# Editing a nanobody against translation initiation factor IF-1

The target is bacterial translation initiation factor IF-1.

Target sequence: MPKSKPNVIEVEGTVIEALPNAMFKVELANGHRLLAHVSGKMRMNFIRILAGDRVTVELSPYDLTRGRIVYRYK

Starting nanobody, numbered sequentially rather than by an antibody scheme: QLQLVESGGGLVQAGGSLRLSCTASGSADAMGWFRQGPGKEREFVAVIFWSTGSAYYVDSVKGRFTISRDNAKNTLYLQMNSLKSEDTAVYYCAAQRLRGFTSTYYWGKGTRVTVSS

Backbone model:
Amino acid sequence: MPKSKPNVIEVEGTVIEALPNAMFKVELANGHRLLAHVSGKMRMNFIRILAGDRVTVELSPYDLTRGRIVYRYK
Amino acid sequence: QLQLVESGGGLVQAGGSLRLSCTASGSADAMGWFRQGPGKEREFVAVIFWSTGSAYYVDSVKGRFTISRDNAKNTLYLQMNSLKSEDTAVYYCAAQRLRGFTSTYYWGKGTRVTVSS
């Protein structure tokens, strides 16, 4: 089910690299790269993110360099 | 320093159309539109990634508004169709220059759109 909040953009990307403190480099289909953290819900459900995983990221239109990973595709 | 100049705002009746333009004094990695209606906070409308043309919209304007760009003129457009009274706002052009994982944000002065019923 798609859902959106005001002032967020949902995009699909691929995880390039895991970083310390549950941060990740993510590349969008358009080639744009950003830093993303994992949502609290995903952490509470022990969802592991690896390089190569496809993910949905919430971006703020006010800062397209940072996002929040909210879903991992299998 | 990046300068953004909007134009194309005006008075239009409900159901009508307007096309906004924003000319940039130099390049940007993403450009978009925000709006602020009477008594409301500024809200996101649409953004386009400049190099690819990938565009994203707030749900309330999907299917009615189209963002586009002209690389040769460094100009951003917003085609607004099927306008409603709730679209009344000052529309601001915005641009982001991305360097690594840091962005610098630039704003225009805004252009007023009034939709009469």
């Amino acid at each position: 089910m798609p859902k959106s909040k005001p002032n967020v953009i949902e995009v699909e990307g691929t995880v390039i690299e895991a970083l310390p403190n549950a941060m990740f480099k993510v590349e969008l289909a358009n080639g744009h790269r950003l830093l993303a953290h994992v949502s609290g819900k995903m952490r509470m459900n022990f969802i592991r993110i690896l390089a190569g995983d496809r993910v949905t990221v919430e971006l703020s239109p006010y800062d397209l360099t940072r996002g929040r990973i909210v879903y991992r595709y299998k | 320093q990046l300068q953004l100049v909007e134009s194309g705002g005006g008075l239009v009746q409900a159901g009508g159309s307007l096309r906004l333009s924003c000319t940039a004094s130099g390049s940007a990695d993403a450009m978009g539109w925000f709006r602020q209606g009477p008594g409301k906070e500024r809200e996101f409308v649409a953004v386009i990634f400049w190099s690819t043309g990938s565009a994203y919209y707030v749900d309330s304007v999907k299917g009615r508004f189209t963002i586009s760009r002209d690389n040769a003129k460094n100009t951003l457009y917003l085609q607004m169709n099927s306008l409603k009274s709730e679209d009344t706002a000052v529309y601001y052009c915005a641009a982001q220059r991305l360097r690594g994982f840091t962005s610098t944000y630039y704003w225009g002065k805004g252009t007023r759109v009034t939709v009469s019923s």

Every structure and outcome here comes from computer prediction, with nothing measured in a laboratory.

## Around target Asn30, Ile9 and His32

Binder Ser54 only grazes target Asn30. What does Ser54Thr do?

The edit is predicted to strengthen binding, and this candidate becomes the running best. Thr54 also just grazes Asn30, so the contacts do not explain the gain.

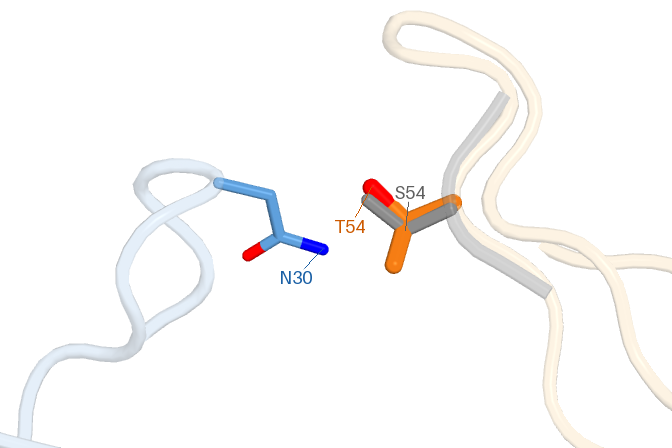
Ser54Thr beside target Asn30, with the old side chain gray, the new one orange and target residues blue. The close-ups each come from a single predicted structure, whose polar contacts are dashed; the discussion ignores those that don't recur across predictions.

Binder Tyr56 rests on target Ile9 and Val11. How does Tyr56Leu fare?

It is predicted to weaken binding greatly, and no reliable pose emerges. Although hydrophobic, leucine may be unable to cover these strand residues as a broad ring does.

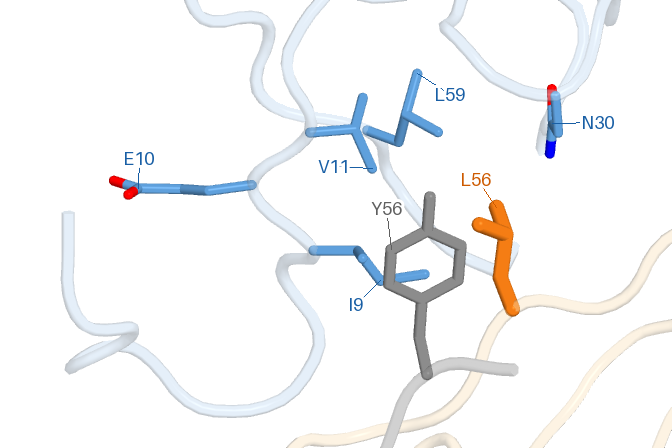
Tyr56Leu near target Ile9 and Val11.

Binder Phe49 lies against target His32 and Leu64, while binder Ser103 brushes target Asp63 and Thr65. What follows from Phe49Leu with Ser103Asn?

Predicted binding weakens sharply. The candidate cannot be placed with confidence, and this pair alone cannot show which edit is responsible.

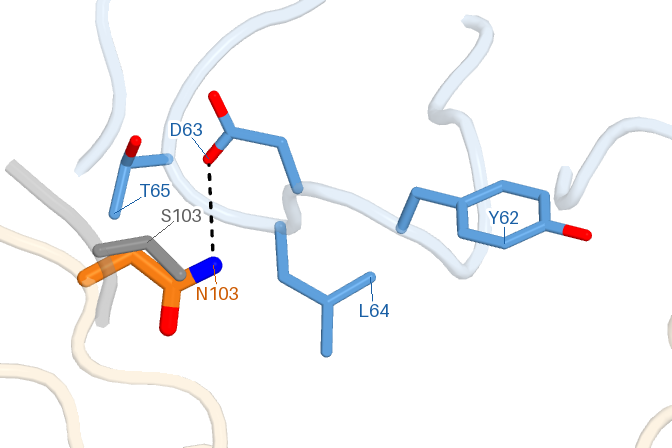
Ser103Asn near target Asp63 and Thr65.

What if Phe49Ile alone replaces the ring that meets target His32 and Leu64?

A large weakening of binding is predicted, with the pose left uncertain. The shorter, branched isoleucine probably cannot span both target residues.

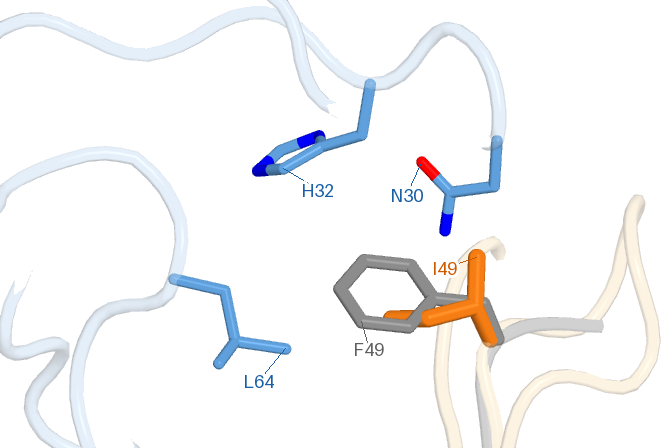
Phe49Ile, laid onto the running best's pose, near target His32 and Leu64.

## The target's Pro61–Thr65 loop and nearby strands

Binder Gln96 hydrogen-bonds to the backbone of target Pro61 and Leu64 and leans on Leu64. What does Gln96Arg do?

This edit is predicted to weaken binding severely, and the binder has no dependable placement. Arginine, longer and charged, may be unable to reproduce the amide's bonding geometry.

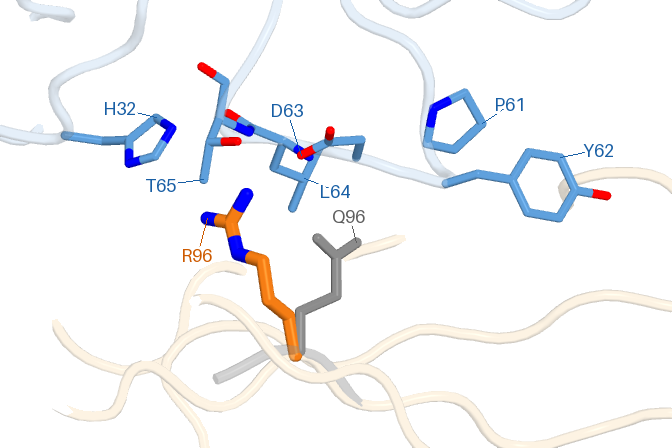
Gln96Arg, laid onto the running best's pose, near target Pro61 and Leu64.

Binder Phe101 covers target Lys25, Arg33, Leu34 and Leu35 and makes a backbone hydrogen bond to target Thr65. How does Phe101Met compare?

Binding is predicted to weaken. Met101 keeps the hydrogen bond and the contacts with Lys25 and Leu35 but loses Arg33 and Leu34, suggesting that this patch prefers a wide, flat side chain.

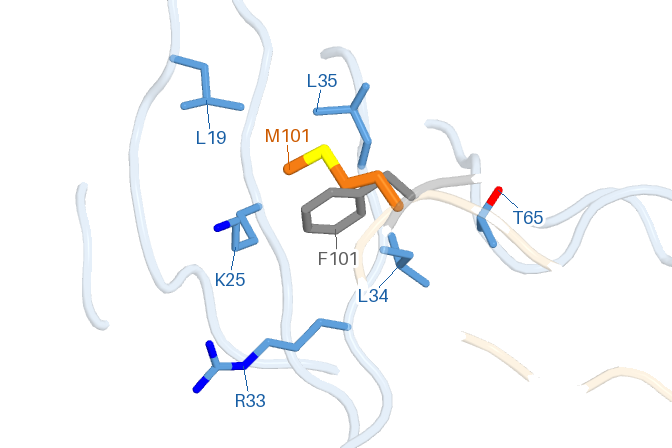
Phe101Met with target Lys25, Arg33, Leu34 and Leu35.

## From target Asn30 to Leu35

Binder Thr52 sits against target Asn30. What happens with Thr52Ser?

The candidate is predicted to strengthen binding and takes over as the running best. Ser52 hardly reaches Asn30, but binder Thr54 now settles against it, and binder Phe101 gains a backbone hydrogen bond to target Arg66. Removing a methyl group may let the binder seat more closely.

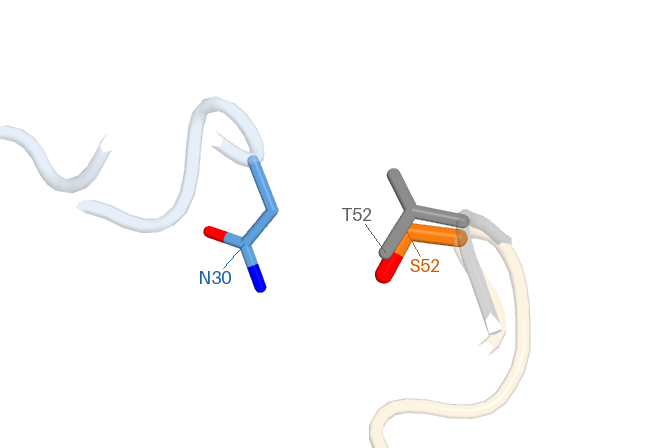
Thr52Ser beside target Asn30.

Binder Leu98 contacts target Thr65, and binder Phe101 covers target Lys25 and Arg33 through Leu35. What do Leu98Ile and Phe101Trp do together?

They are predicted to strengthen binding, and both are carried forward. Each position keeps its partners, including the backbone hydrogen bonds from 101 to target Thr65 and Arg66. Tryptophan's larger ring may cover the patch more fully, but neither edit can be credited separately.

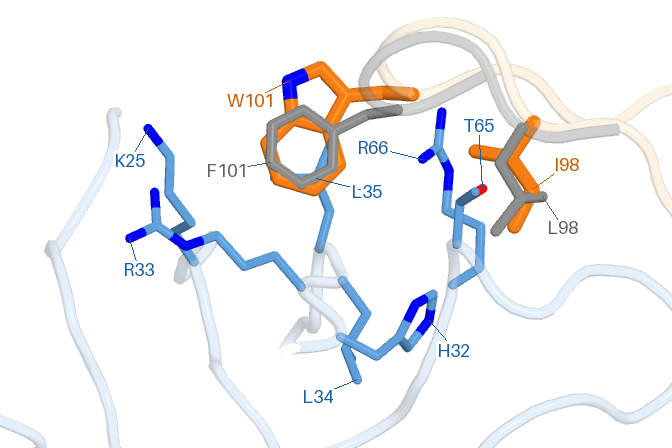
Phe101Trp and Leu98Ile near target Lys25, Arg33, Leu35 and Thr65.

Binder Phe49 still bridges target His32 and Leu64. What does Phe49Leu do by itself?

Much weaker binding is predicted. Leu49 retains His32 but loses Leu64, which suggests that the ring's reach matters. New hydrogen bonds from binder Tyr56 to target Asn30 and from binder Ser103 to target Asp63 do not compensate.

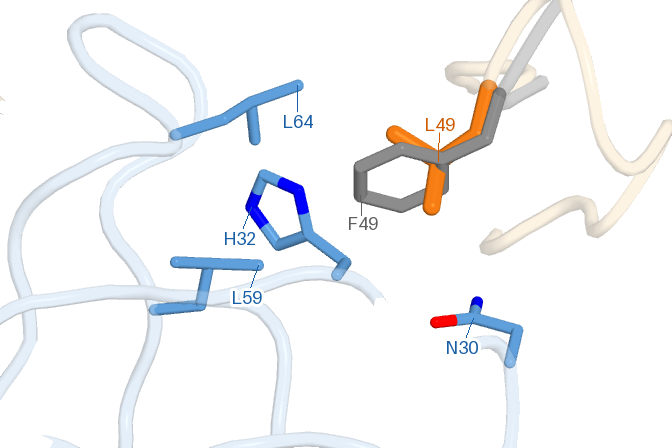
Phe49Leu with target His32 and Leu64.

Binder Ser52 lightly touches target Asn30. How does Ser52Ala fare?

Predicted binding is essentially unchanged, so Ser52 stays. Ala52 rests on Asn30, and binder Thr54 gains a hydrogen bond to that residue. Small size seems to matter more at position 52 than a hydroxyl does.

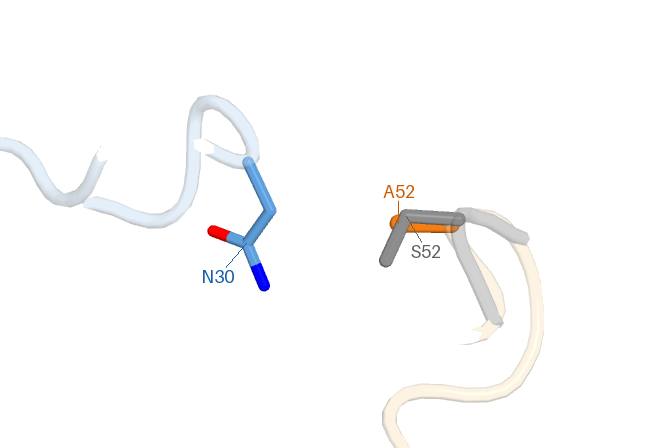
Ser52Ala beside target Asn30.

## The target strand carrying Ile9 and Val11

Binder Tyr56 lies across target Ile9 and Val11. What is the effect of Tyr56Ser?

The edit is predicted to weaken binding greatly, leaving no trustworthy pose. Serine keeps a hydroxyl but presumably offers too little surface to these nonpolar side chains.

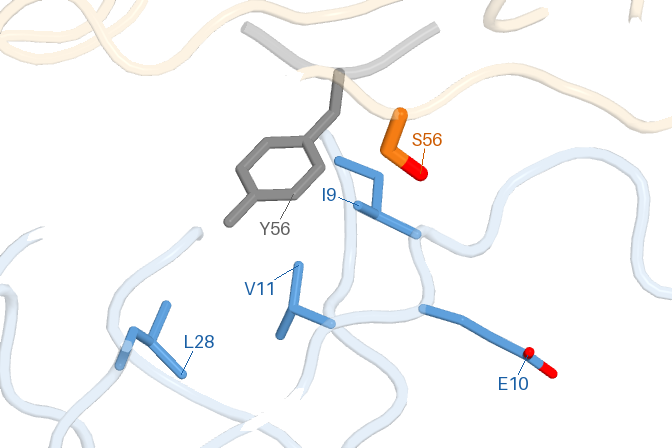
Tyr56Ser near target Ile9 and Val11.

Binder Thr54 meets target Asn30, and binder Tyr56 meets target Ile9 and Val11. What comes of Thr54Glu with Tyr56Asp?

Binding is predicted to weaken sharply, and the pose is unresolved. Burying aspartate against nonpolar residues is likely costly, though the glutamate may contribute too.

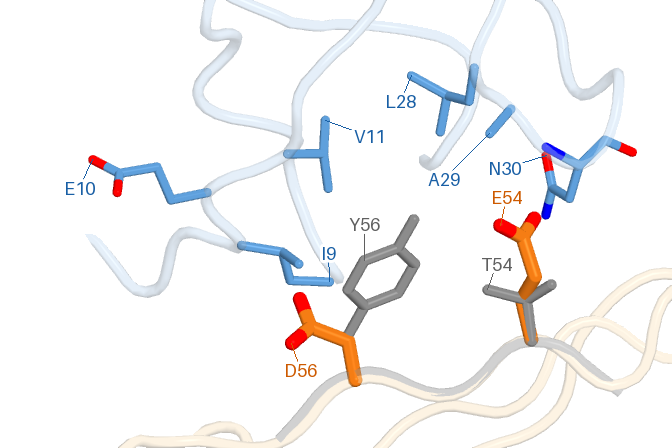
Tyr56Asp and Thr54Glu, laid onto the running best's pose, near target Ile9, Val11 and Asn30.

Binder Val47 skims target Ile9 and Leu64, while binder Ile98 rests on target Thr65. How does Val47Lys with Ile98Leu compare?

The pair is predicted to weaken binding severely, with no convincing placement. Earlier candidates accommodate Leu98, so suspicion falls on lysine's charge beside nonpolar residues, although that edit is not tested alone.

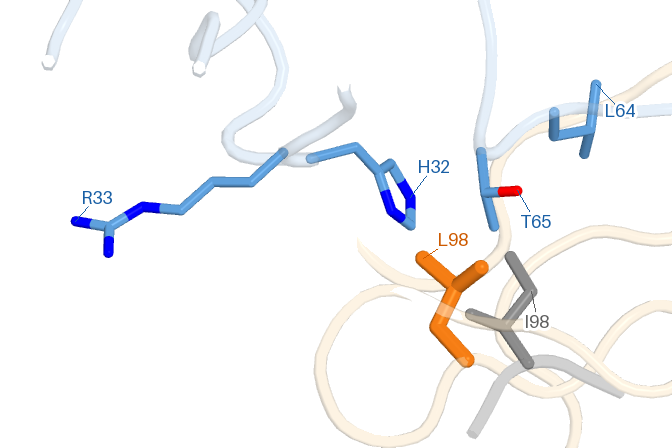
Ile98Leu near target His32, Leu64 and Thr65.

## Around target Leu64 and Thr65

Binder Gln96 hydrogen-bonds to the target backbone at Pro61 and Leu64. What does Gln96Phe do?

Weaker binding is predicted. Phe96 still contacts Leu64, but its ring cannot make those hydrogen bonds, a likely cause of the decline. Binder Ile98 also loses target Thr65, and binder Tyr105 loses its bond to the Pro61 backbone, while binder Ser103 gains one to target Asp63.

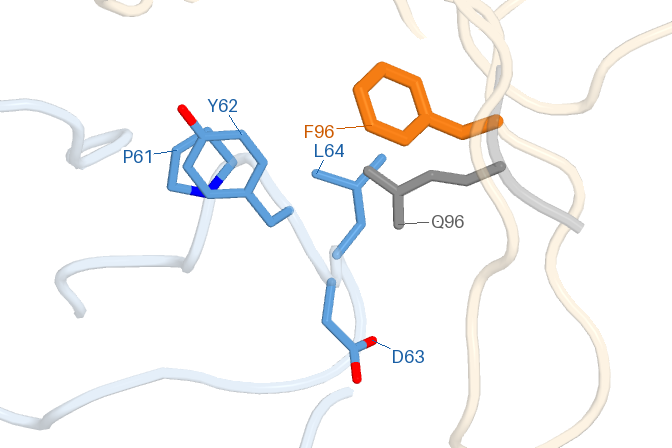
Gln96Phe beside target Pro61 through Leu64.

Binder Phe49 touches target His32 and Leu64, and binder Trp101 covers target Lys25 and Arg33 through Leu35. What follows from Phe49Leu with Trp101Phe?

Together they are predicted to weaken binding greatly. Phe101 keeps the same partners, but Leu49 loses Leu64. Binder Arg42 gains a backbone hydrogen bond to target Tyr62, and binder Thr54 trades its packing against target Asn30 for a hydrogen bond. Given its effect alone, Phe49Leu could account for the drop.

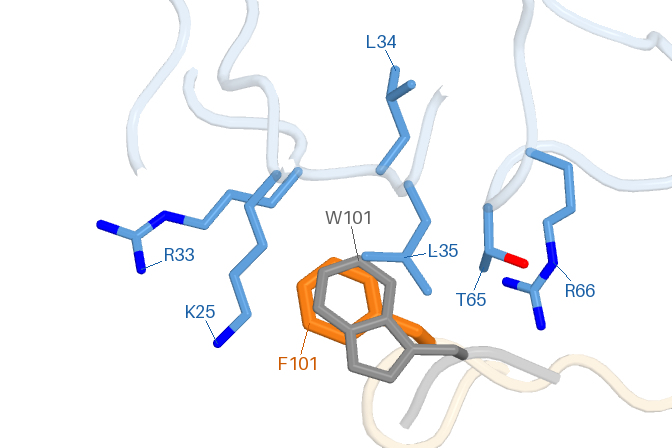
Trp101Phe with target Lys25, Arg33, Leu34 and Leu35.

Binder Phe49 spans target His32 and Leu64, while binder Gln96 bonds to the backbone of target Pro61 and Leu64. What about Phe49His with Gln96Tyr?

Predicted binding weakens steeply. His49 only grazes target Asn30 and His32. Tyr96 keeps the Pro61 bond and rests on Leu64 without bonding to it. Either loss could matter.

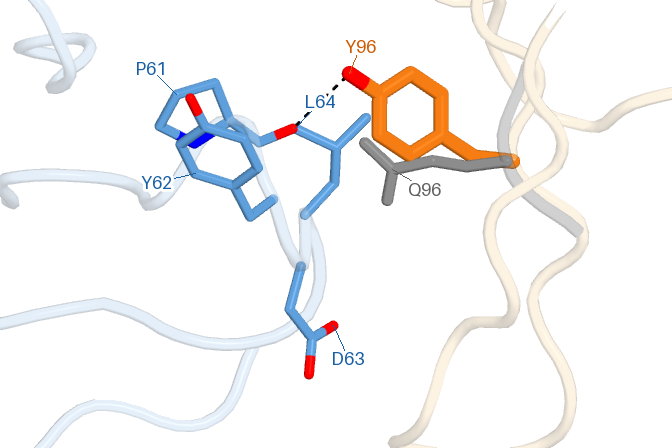
Gln96Tyr beside target Pro61 through Leu64.

Binder Ile98 leans on target Thr65. How does Ile98Asn fare?

It is predicted to weaken binding. Asn98 still meets Thr65, and binder Ser103 gains a hydrogen bond to target Asp63, but binder Gln96 loses its bond to target Pro61. A polar residue here may unsettle the neighboring contacts.

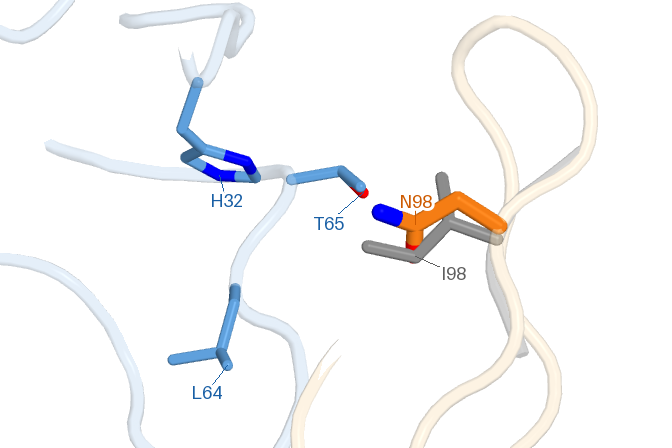
Ile98Asn near target Leu64 and Thr65.

## The binder's periphery and the patches at target Val11 and Thr65

Binder Ala28 has no consistent contact with the target. What does Ala28Pro do?

Predicted binding stays about level, and the edit is not kept. Pro28 has no steady partner either, which probably explains the indifference.

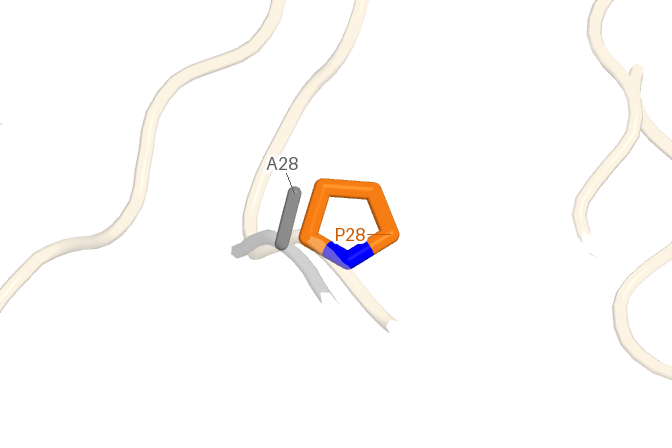
Ala28Pro, with no target residue close enough to draw.

Binder Tyr56 covers target Ile9 and Val11, and binder Ile98 touches target Thr65. What do Tyr56Phe and Ile98Met do together?

The pair is predicted to weaken binding. Yet Phe56 keeps both partners, Met98 adds target His32 and Leu64 to Thr65, and binder Ser103 gains a hydrogen bond to target Asp63. These contacts neither explain the loss nor assign it to one edit.

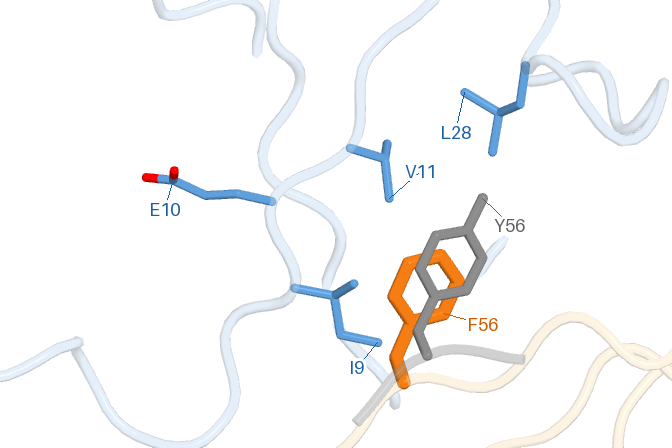
Tyr56Phe near target Ile9 and Val11.

## The whole interface

The best candidate overall carries Thr52Ser, Ser54Thr, Leu98Ile and Phe101Trp. Together these edits are predicted to strengthen binding greatly over the start, with moderate confidence in the modelled interface.

Final sequence: QLQLVESGGGLVQAGGSLRLSCTASGSADAMGWFRQGPGKEREFVAVIFWSSGTAYYVDSVKGRFTISRDNAKNTLYLQMNSLKSEDTAVYYCAAQRIRGWTSTYYWGKGTRVTVSS

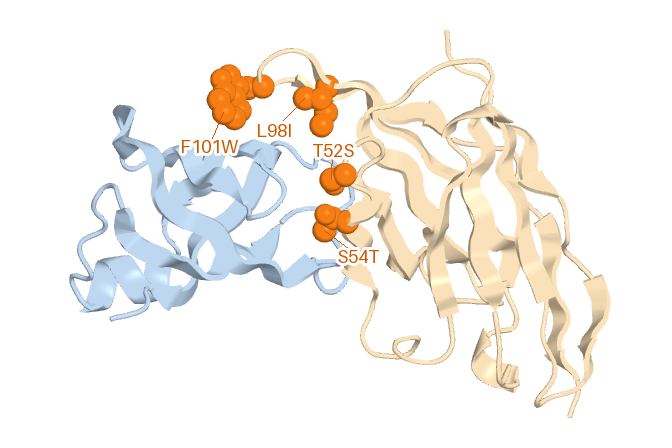
The final complex, with the target pale blue, the binder pale orange and side chains that differ from the start as orange spheres.

The predictions favor three aromatic anchors on the binder: Phe49 across target His32 and Leu64, Tyr56 on target Ile9 and Val11, and a broad ring such as Trp101 over target Lys25 and Arg33 through Leu35. Along the target loop, they favor binder Gln96 for backbone hydrogen bonds and a nonpolar residue such as Ile98 beside target Thr65. Near target Asn30, they prefer serine or alanine at binder position 52 and threonine at 54. Binder Phe34, Phe44, Tyr105 and Trp107 complete the interface around target Asn7, Ile9, Pro61 and Tyr62, though no candidate tests them.

The predictions argue against aliphatic or small polar replacements for the anchors, arginine or aromatic rings at 96, and probably charges at 47 or 56. Extra contacts elsewhere do not reliably make up for such edits.